User: What surface does this nanobody cover on its target, an AlpA family phage regulatory protein from Rhodobacterales?

Target: MQPKQTPTLRLIDRWAVIDRLGISESTLERMMVREVDFPQPRRISSRSIRWLEHEVDAYSRKLETVDYFGEDD

Starting binder: EVQLVESGGGLVEAGGSLRLSCVASGLIFGRVDMAWFRQVPGQEREFVSHISRDGSYTYYADSVKGRFTISRDNAKNAMYLQMNELKPDDTAVYYCAAGLIFRSSPTSAGYYLFWGQGTQVTVSS

The predicted pose of the binder on its target:
Amino acid sequence: MQPKQTPTLRLIDRWAVIDRLGISESTLERMMVREVDFPQPRRISSRSIRWLEHEVDAYSRKLETVDYFGEDD
Amino acid sequence: EVQLVESGGGLVEAGGSLRLSCVASGLIFGRVDMAWFRQVPGQEREFVSHISRDGSYTYYADSVKGRFTISRDNAKNAMYLQMNELKPDDTAVYYCAAGLIFRSSPTSAGYYLFWGQGTQVTVSS
């Protein structure tokens, strides 16, 4: 019987998010305020925001593959 | 398109009060920090006040602390600046600003992605 994994509440900074998602800082900044499903950071001080690692990883896992046979033009 | 529209500016005598409003559209308002900046012609924009996206944290420039109060109503996509005990030195164009640019601090204009057109506040002696 495998032990049950407990999610960590590890906080990661913007560089770790950018690296995990393979995006630019500009893209991160815009996704945060426009995409409903994009993981939202916590403010830990007036100058510092952090993401929950498991929320960022969950976002990556739920992304769908590209549909090459979408609607005809 | 993101739009920020300020209103509530005008002419007021020293010691008076004004309430500025900023209404936002084209973004998810509860996800942006908001700020007021002001500018006198020939000078750089000056930080006035900041409010975090959920309203739990506010910060004021020393020159306005105790006289100005920032607030937001996320249900109305609006931010406000209550300005009391106005002085002639408060005369400026007031700008609403929104967003996060992680490479800057919240008191810097470079922190904010989006800007309004400004509303004039004139305080006569």

Model: It covers a helix bearing Glu25, Glu29, Met32 and Val33, the following loop, and strand residues Arg43 and Ile49. The binder's CDR1 meets the helix's end, while CDR3 lies around target Glu29. Numbering is sequential along each chain. Every structure and binding effect here is computed, not measured.

User: What affinity change is expected in the first trial, with binder mutations p.Phe102Tyr/p.Tyr111Arg?

Model: A predicted increase, making this the current lead. Binder Tyr102 keeps only target Ile49 from phenylalanine's broad footprint, and Arg111 makes no lasting contact, but binder Leu100 gains target Glu29, Met32 and Val33. This trade doesn't clearly explain the improvement.

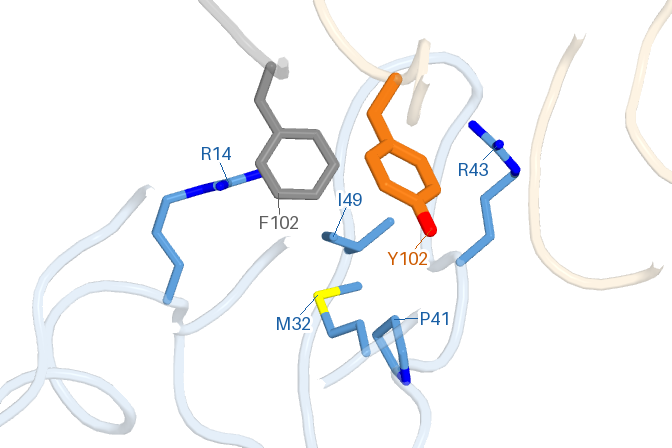
Binder p.Phe102Tyr near target Arg14, Met32 and Ile49, with the old binder overlaid on the new pose (old side chain gray, new orange, target blue). Dashes in these pictures mark polar contacts in a single prediction; the text follows the consensus of the predictions, so the two can differ.

User: Quick check on p.Leu27His/p.Tyr102Arg/p.Arg103Lys: gain, loss, or wash?

Model: A large predicted loss, with no reliable pose. Binder Tyr102 rests against target Ile49 in the lead, and arginine may suit that nonpolar spot poorly.

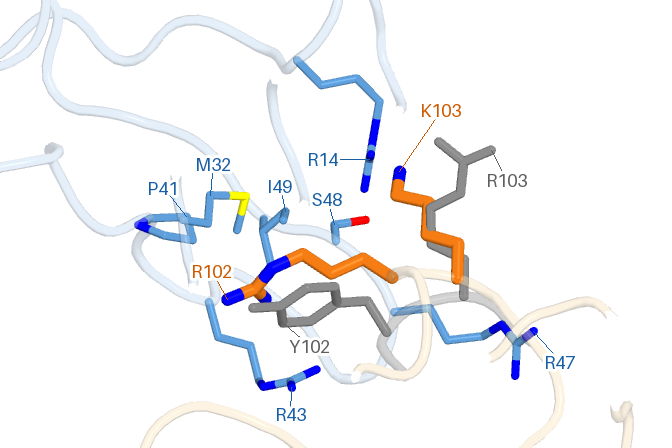
Binder p.Tyr102Arg/p.Arg103Lys, overlaid on the earlier pose, near target Arg14, Arg47 and Ile49.

User: Does p.Ile28Tyr/p.Arg103Met/p.Phe114Leu gain affinity?

Model: No, predicted affinity falls sharply, and the binder's placement becomes uncertain. The lead's Ile28 and Phe114 both touch target Val33, so reshaping them may spoil a close hydrophobic fit.

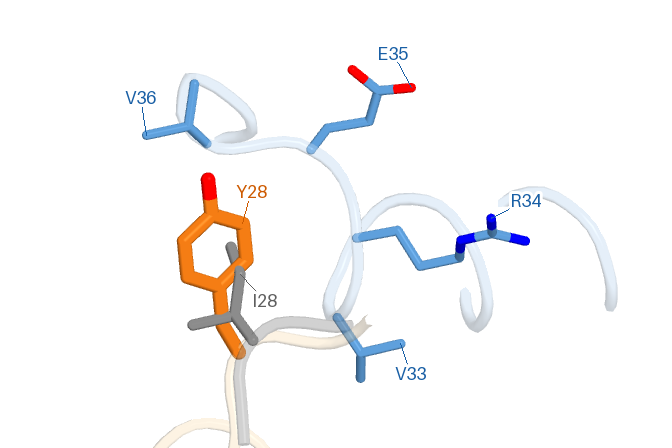
Binder p.Ile28Tyr beside target Val33, Arg34 and Val36.

User: After p.Gly26Ala/p.Arg31Val/p.Leu113Met, does it bind more or less avidly?

Model: Far less avidly, by prediction, with no dependable pose. Binder Arg31 hydrogen-bonds to the backbone of target Met32, Glu35 and Val36. Valine's side chain cannot, which is a plausible cause, though not an isolated one.

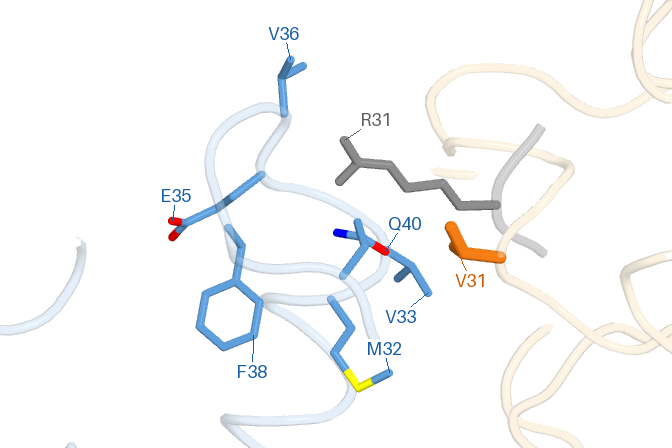
Binder p.Arg31Val beside target Met32, Glu35 and Val36.

User: Is p.Leu100Phe/p.Arg103Tyr stronger or weaker than the current lead?

Model: Weaker, as modelled. Binder Phe100 keeps leucine's partners, while Tyr103 trades a backbone hydrogen bond with target Arg47 for packing against target Arg14 and Ile49. Binder Ile28 loses target Arg34, but binder Arg111 gains a salt bridge to target Glu29, leaving the cause unclear.

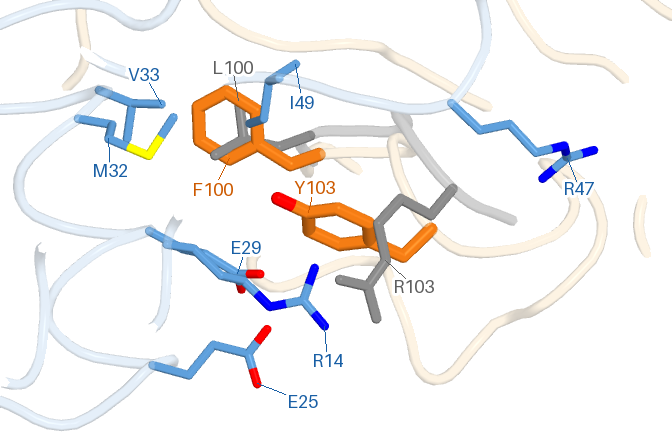
Binder p.Leu100Phe/p.Arg103Tyr near target Arg14, Glu29 and Ile49.

User: Should p.Ile101Asp/p.Arg103Lys/p.Leu113Ile go into affinity maturation?

Model: Yes; predicted binding improves, and it becomes the current lead. Binder Asp101 forms a salt bridge with target Arg43, where isoleucine had no stable partner. Binder Lys103 pairs with target Glu29, whereas arginine sat near the like-charged target Arg14. Binder position 113 still touches Glu29. Better charge matching probably helps, though no mutation is tested alone.

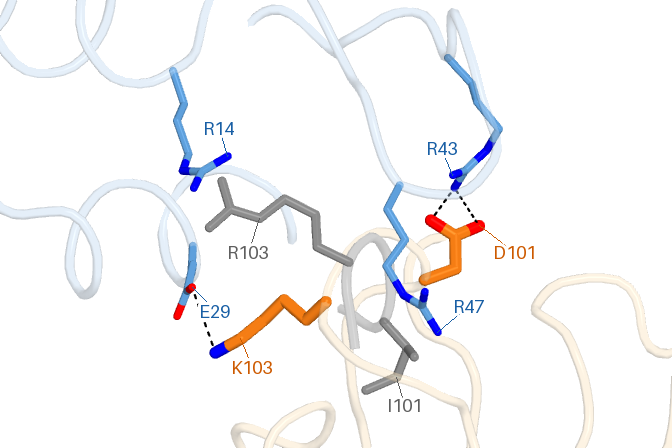
Binder p.Ile101Asp/p.Arg103Lys near target Arg14, Glu29 and Arg43.

User: What affinity change is expected for p.Ser104Pro/p.Ile113Leu?

Model: A computed decrease. Both positions keep their contacts, but binder Tyr102 loses target Arg47 and binder Lys103 stops packing against target Glu29, although binder Leu100 gains contacts. Proline may constrain the loop unfavorably.

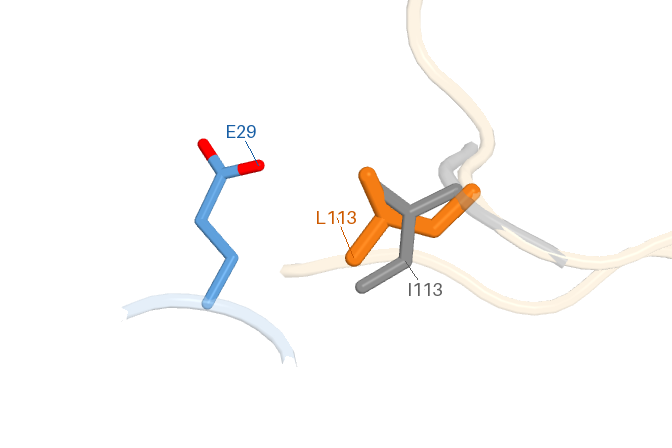
Binder p.Ile113Leu beside target Glu29.

User: And p.Tyr102Arg/p.Ser104Phe: gain, loss, or wash?

Model: A heavy predicted loss, without a trustworthy pose. The lead's Tyr102 lies against target Met32, Arg47 and Ile49, while its Ser104 only grazes Arg47. Replacing the ring with a positive charge beside that arginine may be costly.

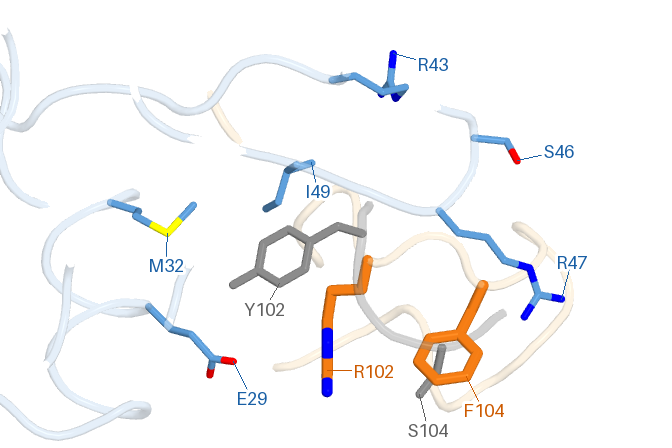
Binder p.Tyr102Arg/p.Ser104Phe near target Met32, Arg47 and Ile49.

User: Is p.Leu100Ile/p.Asp101Leu a gain-of-affinity change?

Model: No, it reduces predicted affinity. Binder Ile100 adds packing against target Met32 and Val33, but binder Leu101 gives up the salt bridge to target Arg43. That loss, along with reduced packing by binder Tyr102 and Lys103, may outweigh the gain.

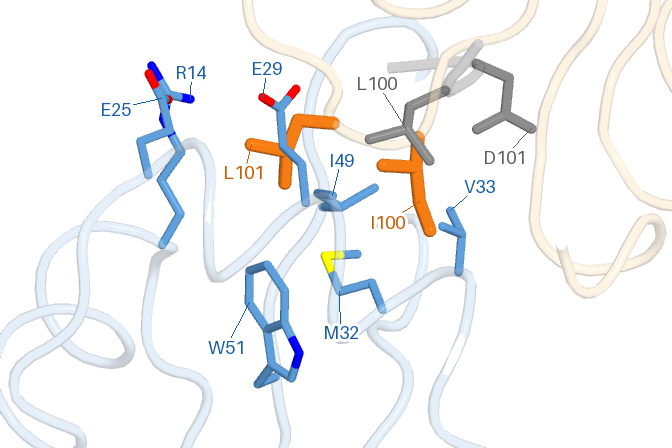
Binder p.Leu100Ile/p.Asp101Leu near target Glu29, Met32 and Val33.

User: With p.Leu100Phe/p.Tyr102Phe/p.Arg111Tyr, is binding more or less avid?

Model: Much less avid, in the prediction, and no convincing pose emerges. The binder gains bulk beside target Glu29, loses Tyr102's hydroxyl and drops a charge that had no steady partner. The contacts cannot say which matters.

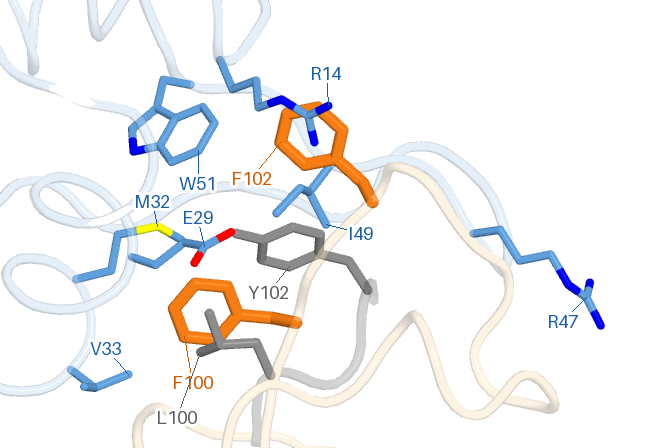
Binder p.Leu100Phe/p.Tyr102Phe near target Glu29, Met32 and Ile49.

User: Is p.Leu27Asp/p.Tyr102Pro stronger or weaker than the current lead?

Model: Far weaker, as computed, with its placement unresolved. Binder Leu27 only brushes target Val33, so the likelier cause is removing the aromatic ring from target Met32, Arg47 and Ile49.

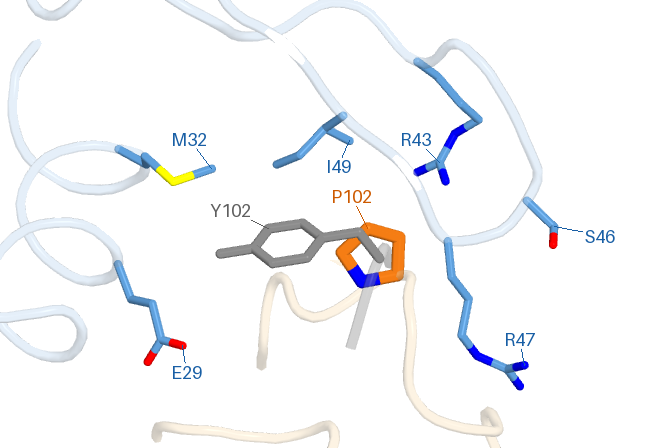
Binder p.Tyr102Pro, overlaid on the earlier pose, near target Met32, Arg47 and Ile49.

User: Should p.Arg31Tyr/p.Ile113Lys go forward into maturation?

Model: No; it is predicted to undermine binding badly, leaving no reliable pose. Tyrosine probably cannot reproduce binder Arg31's hydrogen bonds to the target backbone, though replacing binder Ile113 against target Glu29 may also contribute.

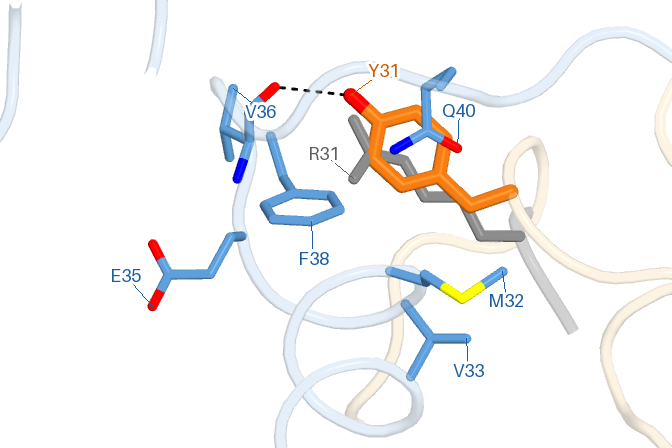
Binder p.Arg31Tyr beside target Met32, Glu35 and Val36.

User: What is the expected affinity change for p.Arg31Gly/p.Ser105Asp?

Model: A large predicted decrease, with the pose in doubt. Glycine removes the side chain that grips the target loop. Binder Ser105 merely skims target Arg47, so it seems the lesser suspect.

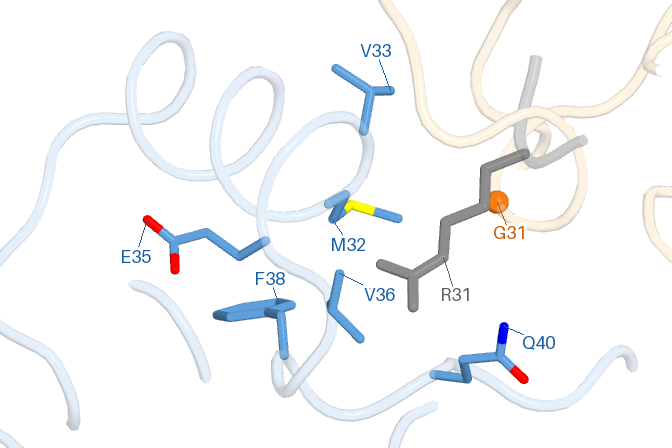
Binder p.Arg31Gly beside target Met32, Glu35 and Val36.

User: Quick check on p.Arg31Lys/p.Ser104Ala: gain, loss, or wash?

Model: A large computed loss. Binder Lys31 keeps target Val33 and the backbone bond to Glu35, but loses arginine's bonds to target Met32 and Val36 and its contact with Gln40. Binder position 104 still grazes target Arg47. Charge alone seems insufficient: arginine's branched guanidinium group can reach several carbonyls at once.

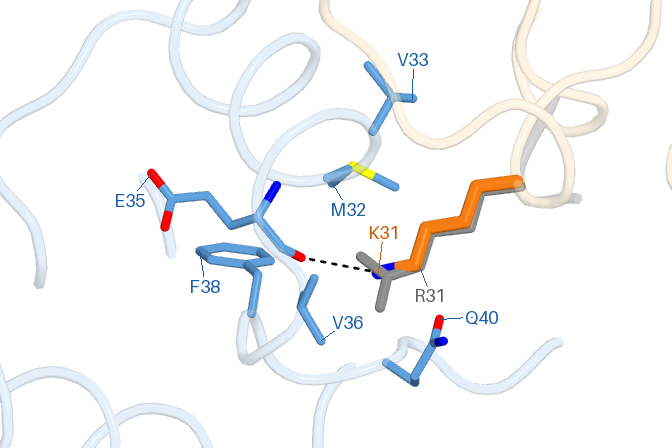
Binder p.Arg31Lys beside target Met32, Glu35, Val36 and Gln40.

User: Does p.Gly26Ser/p.Leu100Arg gain affinity?

Model: No, modelled affinity drops steeply, and no pose is dependable. Binder Gly26 makes a backbone hydrogen bond to target Arg34, which serine might disturb. Binder Leu100 touches target Glu29, but arginine may fit poorly there despite its complementary charge.

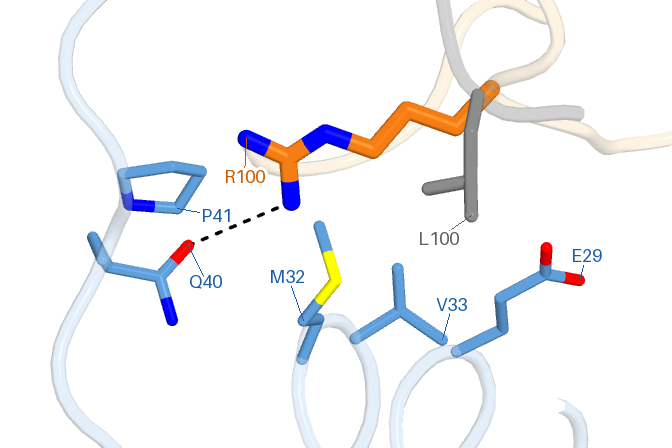
Binder p.Leu100Arg near target Glu29, Met32 and Val33.

User: After p.Leu27Phe/p.Leu100Pro, does it bind more or less avidly?

Model: More avidly, by prediction, so this becomes the current lead. Binder Phe27 settles against target Val33, which leucine hardly reached, and binder Pro100 adds target Met32 and Val33 to Glu29. Binder Tyr102 leaves target Arg47, gaining Arg14 and a hydrogen bond to Glu25. Proline may shape CDR3 favorably, but either mutation could be responsible.

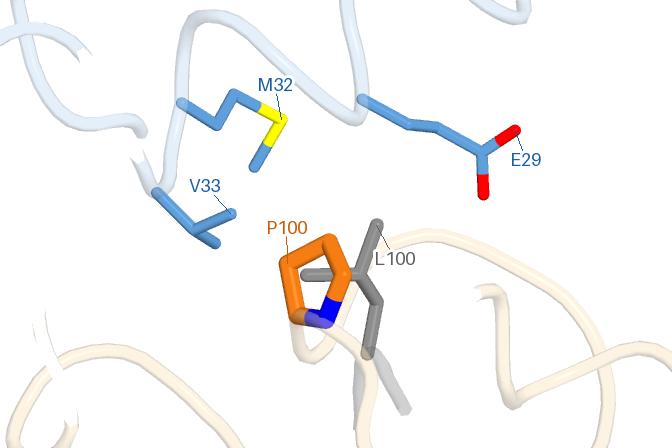
Binder p.Leu100Pro beside target Glu29, Met32 and Val33.

User: Which design comes out best overall?

Model: That one, carrying p.Leu27Phe/p.Leu100Pro/p.Ile101Asp/p.Phe102Tyr/p.Arg103Lys/p.Tyr111Arg/p.Leu113Ile. It is predicted to be far better than the start, with moderate confidence in its interface.

Final binder: EVQLVESGGGLVEAGGSLRLSCVASGFIFGRVDMAWFRQVPGQEREFVSHISRDGSYTYYADSVKGRFTISRDNAKNAMYLQMNELKPDDTAVYYCAAGPDYKSSPTSAGRYIFWGQGTQVTVSS

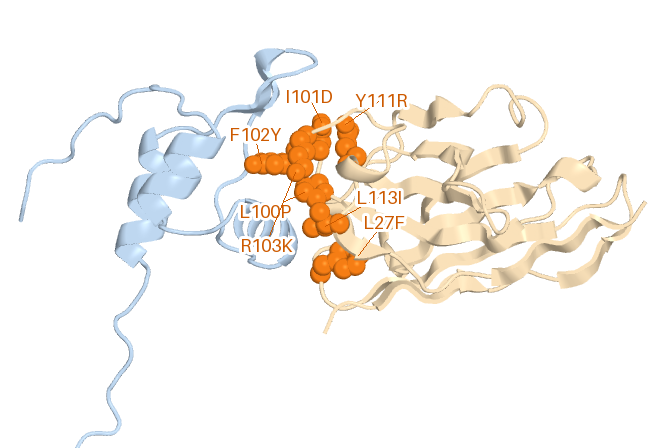
The final complex, target pale blue and binder pale orange, with side chains that differ from the start as orange spheres.

User: What does this target want from a binder?

Model: The predictions favor arginine at binder position 31, bonding to the target backbone where the helix ends. They favor nonpolar cover for target Val33, supplied by binder Phe27, Ile28, Val32, Pro100 and Phe114. In CDR3, they favor an acid at 101 facing target Arg43, tyrosine at 102 over target Met32 and Ile49, and lysine at 103 near the helix's glutamates, pairing with target Glu25 in the final design.

They argue against replacing binder Arg31, even with lysine, putting arginine or proline at 102, losing the acid at 101, or placing phenylalanine or arginine at 100. Because mutations always come in groups here, each preference remains an inference.